# Reshaping a minibinder against a bacterial DUF86 protein

The starting design is an 81-residue helical minibinder aimed at a bacterial DUF86 domain-containing protein. All structures and binding outcomes here come from a prediction model, not from experiments.

Target sequence: MHESHLIAKRLAFVTDCVAEIRTLGKPAALTEDKVQQRFVEHTLQIAVQAMIDVAFAIASEHNLGEPAENRQAFDRLAEAGWITREQRDLCRRMVSFRNIVLHRYLQVDPRIVQQIVERHLGDLPGFVRAIRSRLG

Starting binder: SREGLIRAIRRVIERMEREGLDSDERLEEFLRIVERHPGYLPIFNRYGNKILRVIFNEPEETAKRKILELYKEFLREVEAL

The binder's helices 2 and 3 lie across two target helices and the loop joining them. On helix 2, D24 and E28 pair with target R92 and R71, while L27 and L31 rest on target I100. On helix 3, N45 and N49 hydrogen-bond to the loop's backbone, and L52 and F56 cover a nonpolar patch around target F97.

Each step mutates the baseline, the best binder so far.

## 1. N49V + I55Q

N49 hydrogen-bonds to the backbone of target Q107 and D109, and I55 lies against target R93. The pair is predicted to be very harmful and is dropped. V49 only rests on target D109, and Q55 turns to target S96. Valine's side chain cannot hydrogen-bond, a likely cost, though losing target R93 may matter too.

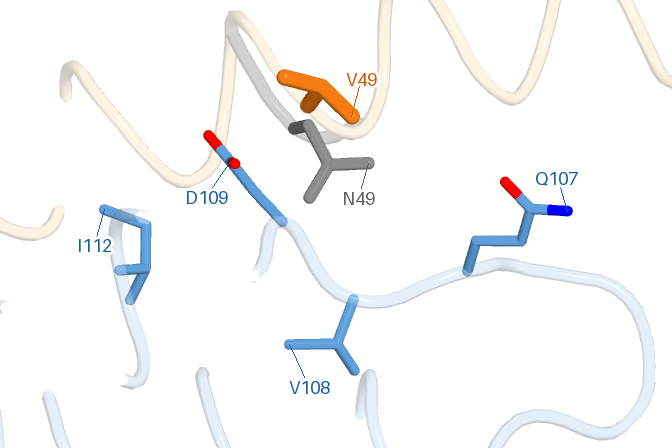
N49V beside target Q107, V108 and D109, with the old side chain gray, the new one orange and target residues blue. In every panel, a dashed line is a polar contact in that particular model; the description keeps to bonds found in a majority of the models.

## 2. E25D + L52V

E25 grazes target R71, while L52 nestles among target S96, F97, I100 and I112. The variant ranks worse, so the baseline stands. D25 gains a salt bridge to target R71 as E28 loses its own. V52 no longer reaches target S96 or F97, suggesting that it underfills the patch.

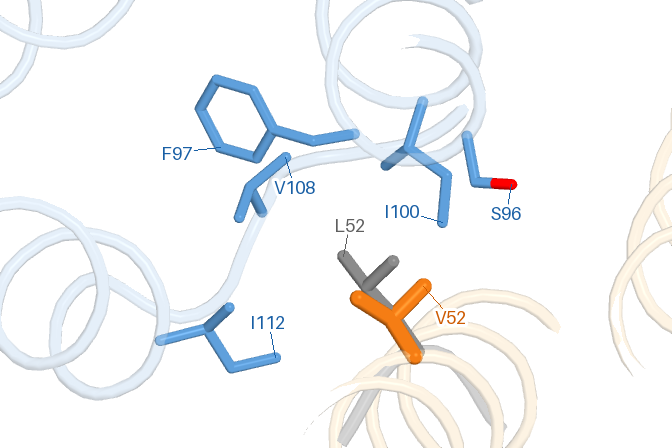
L52V among target S96, F97, I100 and I112.

## 3. L27I + N45D + L52K + F56K

L27 touches target S96 and I100, N45 bonds to the backbone of target Q107, and L52 and F56 share target F97. These mutations are expected to reduce affinity sharply and are discarded. The model finds no reliable pose. Burying lysine charges on a nonpolar surface is a plausible cause.

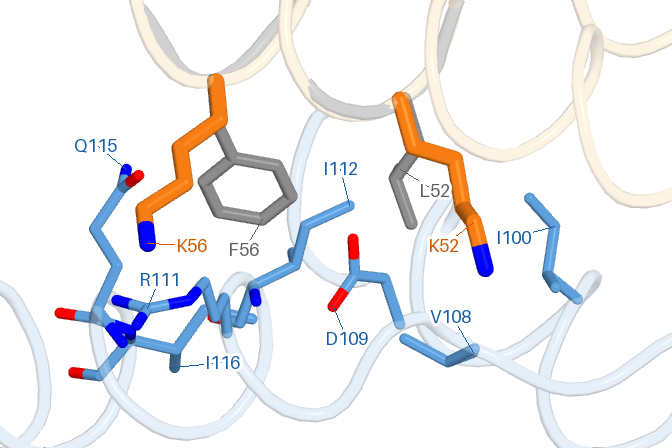
L52K and F56K laid onto the earlier design's pose, near target I100, I112 and I116.

## 4. V34R + L41I + F56T + N57H

V34 contacts target H103 and L106, and L41 target Y105. F56 spans target R93, M94, F97, I116 and H120, while N57 bonds to target Q115 and R119. The result ranks far worse and is set aside. R34 and I41 hardly engage, T56 keeps only target F97, and H57 only target Q115. Thinner packing along both helices probably explains the drop.

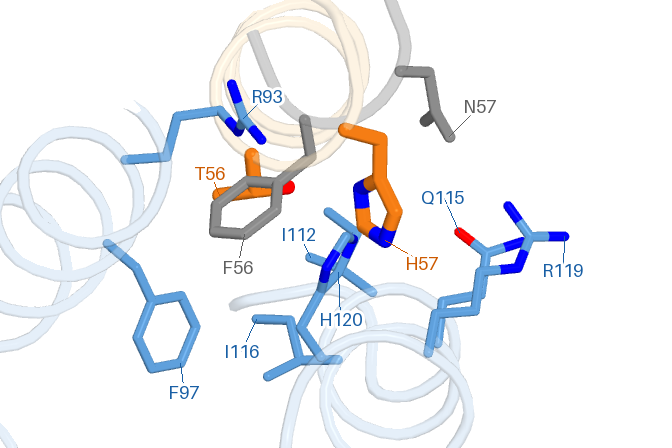
F56T and N57H near target F97, Q115, I116 and R119.

## 5. D24E + F44W + L52W + F56M

D24 engages target R71, R92 and S96, F44 brushes target L106, and L52 and F56 cover the nonpolar patch. Binding is predicted to weaken greatly, and the baseline stays. E24 and W44 make only glancing contact, and neither W52 nor M56 packs against target F97. Tryptophan may be too bulky to seat properly.

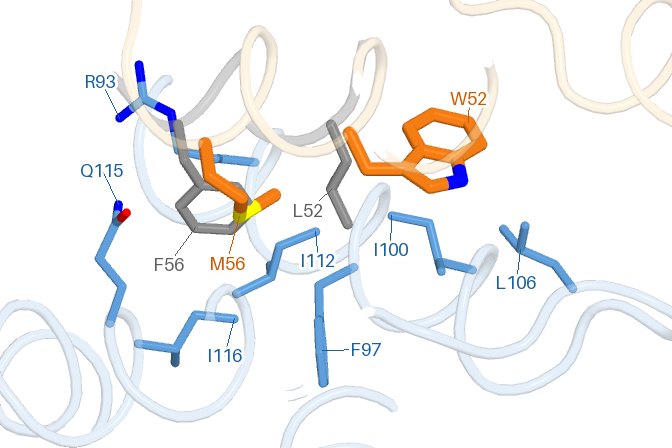
F56M and L52W near target R93, F97, I100 and I116.

## 6. E28D + F56M

E28 pairs with target R71 but sits near the like-charged target E69. F56 reaches from target R93 to H120. This combination is predicted to be helpful and becomes the baseline. D28 keeps the salt bridge without crowding target E69, which may relieve repulsion. M56 touches just target R93 and I116, so its contacts offer no explanation for the gain.

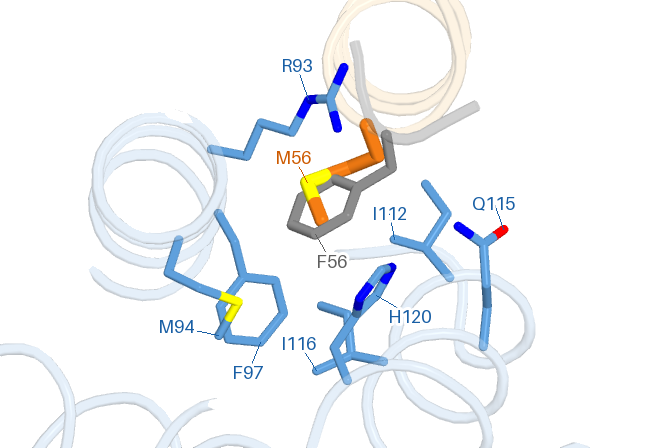
F56M among target R93, M94, F97, I116 and H120.

## 7. V34I + F44Y + N49D + L52W

V34 and F44 border target L106, N49 bonds to the target loop's backbone, and L52 sits against target F97 and I100. The set ranks far worse and is dropped. I34 and Y44 change little, and W52 keeps most of leucine's partners. D49, however, loses the hydrogen bonds and puts negative charge beside target D109, the likeliest penalty.

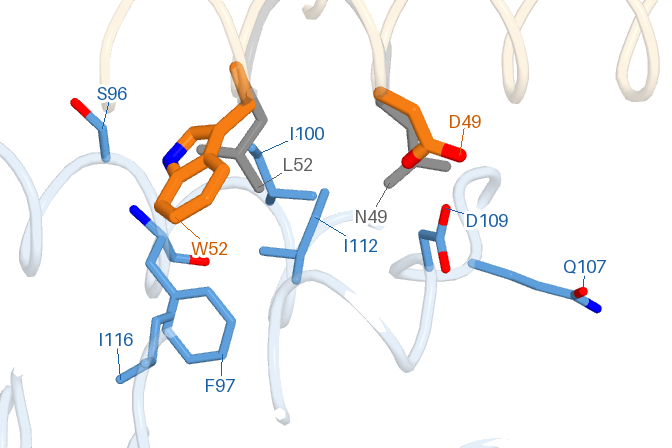
L52W and N49D near target F97, I100, Q107 and D109.

## 8. E35Q + L41W

E35 leans on target H103, and L41 on target Y105. The pair is predicted to be harmless but brings no gain, so it is not kept. Q35 only skims target H103, while W41 still meets target Y105. These edge positions seem to have room for variation.

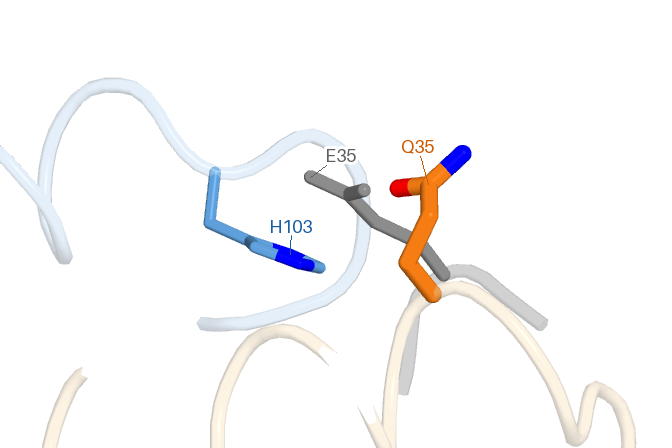
E35Q beside target H103.

## 9. D22E + D24N + N45Q + M56F

D22 grazes target R92, D24 pairs with target R71 and R92, N45 bonds to target Q107, and M56 touches target R93 and I116. The variant ranks about the same, leaving the baseline in place. N24 gives up its salt bridges, but E22 forms one with target R92, perhaps compensating. Q45 preserves the backbone hydrogen bond, and F56 regains its broad contact.

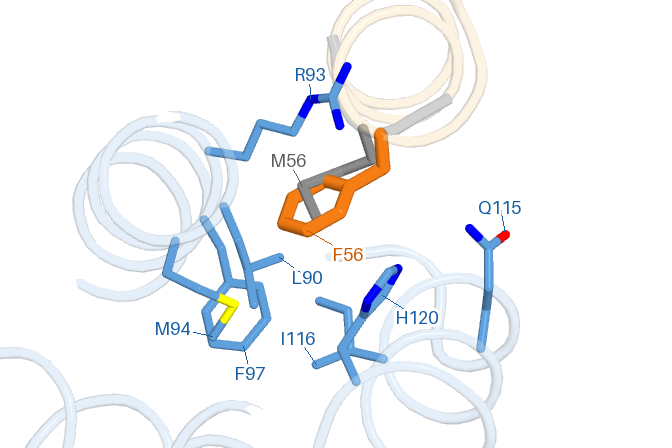
M56F among target R93, M94, F97, I116 and H120.

## 10. E35D + R53S

E35 rests on target H103, and R53 forms a salt bridge with target D109. Affinity is expected to hold steady, and the baseline is retained. D35 hydrogen-bonds to target H103, while S53 touches target I112. The lost salt bridge is apparently dispensable, or offset by these contacts.

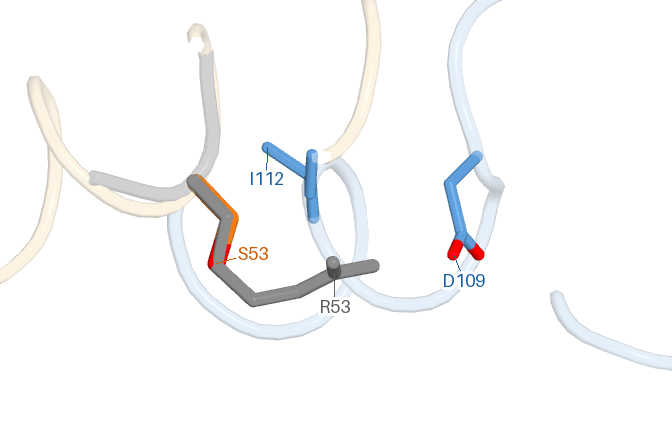
R53S near target D109 and I112.

## 11. L27P + E35N + N45W + L52S

L27 and L52 share target S96 and I100, E35 touches target H103, and N45 bonds to target Q107. The mutations are predicted to be severely harmful and are discarded. No trustworthy pose emerges. Proline could disrupt helix 2, and serine would leave the nonpolar patch poorly covered.

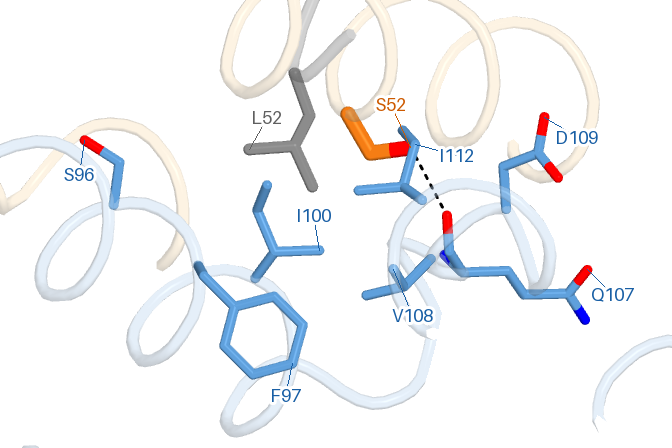
L52S near target S96, F97, I100 and I112.

## 12. D24E + L41I + G48A + L68G

D24 engages target R71, R92 and S96, and L41 contacts target Y105. G48 scarcely reaches target I100, while L68 lies off the interface. Together these are predicted to strengthen binding, and they form the new baseline. E24 keeps the salt bridge to target R92, I41 stays on target Y105, and G68 remains remote. A48 now packs against target L106, and alanine favors a helix more than glycine does. That could help, but no mutation is isolated.

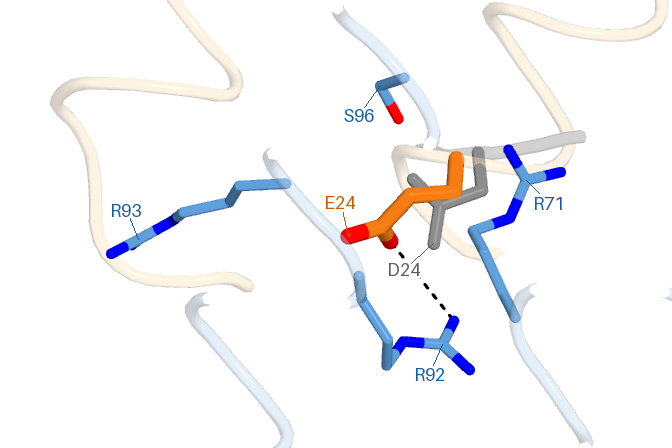
D24E near target R71, R92 and S96.

## 13. E25L + L27Y + L52G + M56I

E25 has no steady partner, L27 and L52 share target I100, and M56 touches target R93 and I116. The design ranks worse and is not adopted. The pose shifts, with Y27 reaching target N99 and H103 and I56 meeting target F97, while E24 and D28 lose their salt bridges. G52 makes little contact, so the binder may be moving to fill the gap.

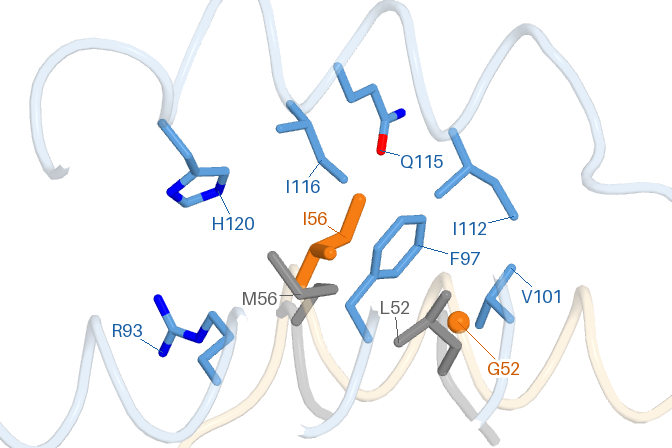
M56I and L52G near target F97, V101, I112 and I116.

## 14. P38M + I41W

P38 sits in a loop with no lasting target contact, and I41 touches target Y105. The pair is expected to reduce affinity and is dropped. M38 brushes target Y105, W41 packs against it, and N45 slips off target L106. Since W41 is tolerated in step 8, losing the loop's rigid proline is a suspect, although the baseline also differs.

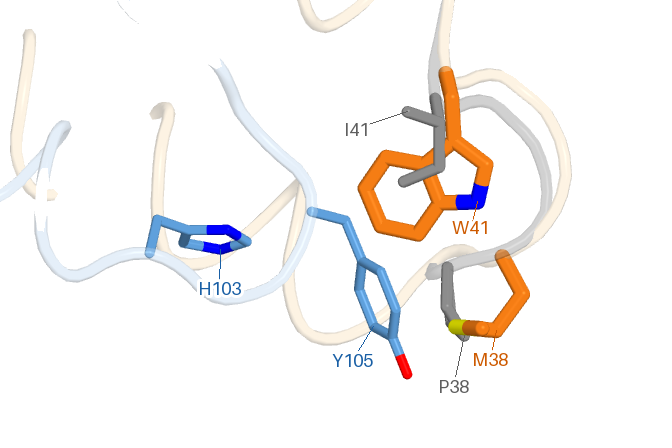
I41W and P38M near target H103 and Y105.

## 15. F30Y + F44L

F30 has no steady target partner, and F44 only grazes target L106. Predicted binding is essentially unchanged, so the baseline stays. Y30 and L44 are just as detached, which probably explains the tolerance.

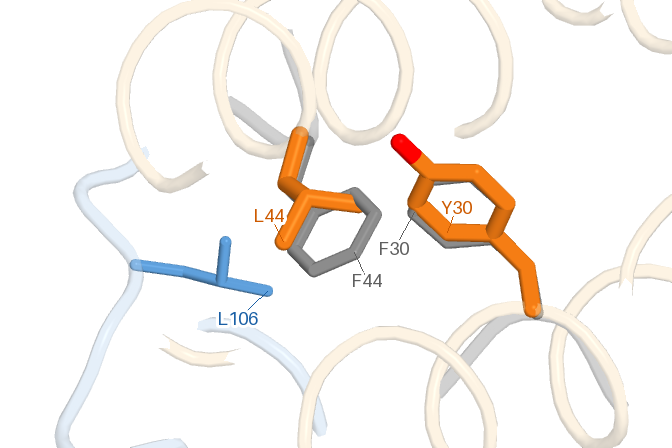
F44L and F30Y with target L106.

## 16. L27I + E35R

L27 packs against target S96 and I100, while E35 skims target H103. These mutations are predicted to weaken binding and are not kept. I27 moves to target H103, R35 finds no partner, and D22, E24 and D28 lose their previous salt bridges, though D22 picks up target R71. Isoleucine's branching near the backbone may unsettle how helix 2 sits.

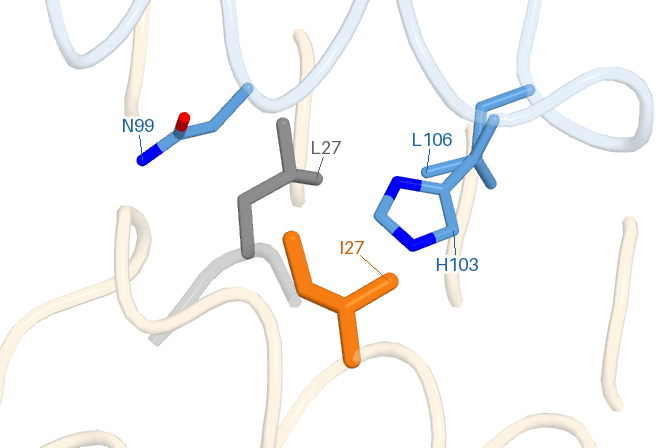
L27I near target N99, H103 and L106, with the old binder laid onto the new pose.

## 17. F44M + N45W + R53K + M56D

F44 and N45 adjoin target L106, with N45 also bonding to target Q107. R53 pairs with target D109, and M56 covers target R93 and I116. The variant ranks far worse and is discarded. Its pose is too uncertain to interpret. Aspartate on a nonpolar patch and a bulky replacement for N45 are both plausible causes.

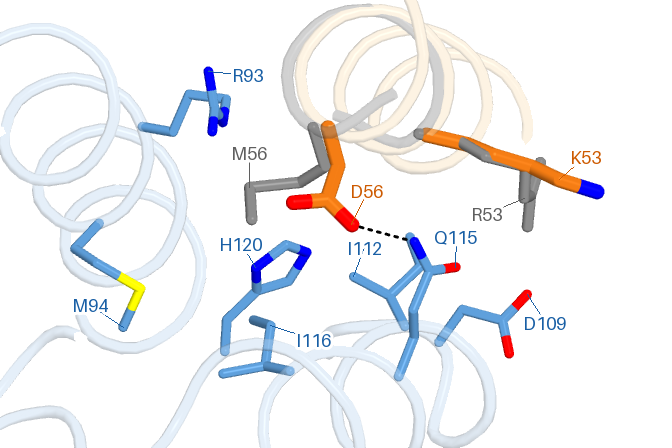
M56D and R53K near target R93, D109 and I116.

## 18. L27R + E35Q + I41Y + M56Y

L27 touches target S96 and I100, E35 grazes target H103, I41 meets target Y105, and M56 lies on target R93 and I116. Expected affinity falls steeply, and the baseline stands. Q35 and Y41 pack against their predecessors' partners, and Y56 adds a hydrogen bond to the backbone of target R93. R27 loses steady contact, which may outweigh that addition.

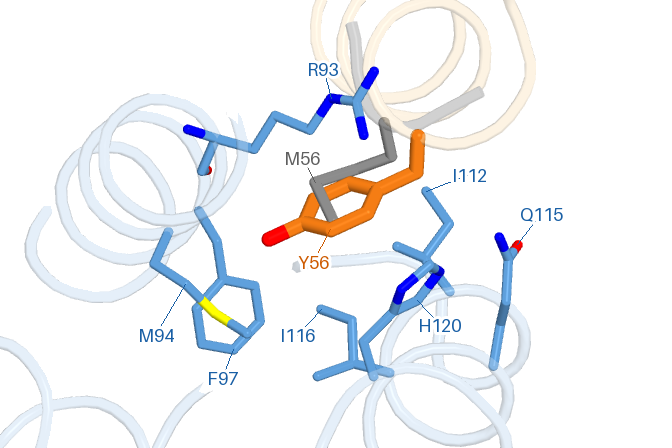
M56Y among target R93, F97, I116 and H120.

## The resulting design

The best design comes from step 12 and carries D24E + E28D + L41I + G48A + F56M + L68G. It ranks better than the start, and its interface is confidently predicted.

Final binder: SREGLIRAIRRVIERMEREGLDSEERLDEFLRIVERHPGYIPIFNRYANKILRVIMNEPEETAKRKIGELYKEFLREVEAL

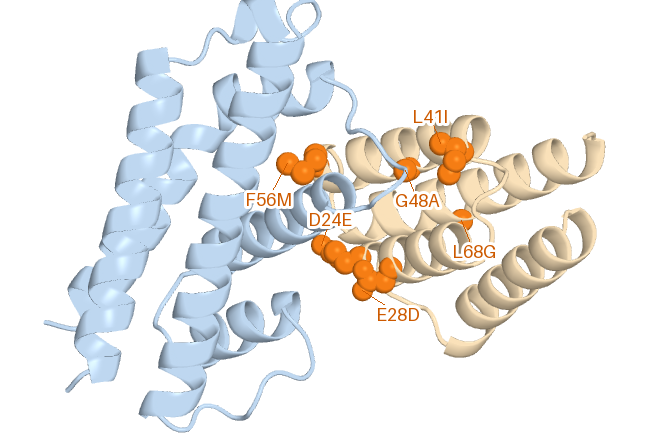
The whole final complex, with the target pale blue, the binder pale orange and side chains that differ from the start as orange spheres.

## What this target wants

Because the mutations come in groups, each preference is an inference. The predictions favor a nonpolar center, with leucine at binder position 52 against target F97, I100 and I112, and leucine at 27 against target S96 and I100. Every variant replacing either ranks worse. Position 56 accepts methionine or phenylalanine near target R93 and I116.

Along the target loop, the predictions favor amides that hydrogen-bond to the backbone: asparagine at binder position 49, and asparagine or glutamine at 45. Alanine at 48 fits beside target L106. Acidic residues around binder positions 22, 24 and 28 suit target R71 and R92, with aspartate at 28 staying clear of target E69. Binder positions 30, 35, 44 and 53 allow some variation.

The modelled results argue against charge at binder positions 27, 52 or 56, shrinking or enlarging L52, tryptophan at 45, and an acid at 49 facing target D109.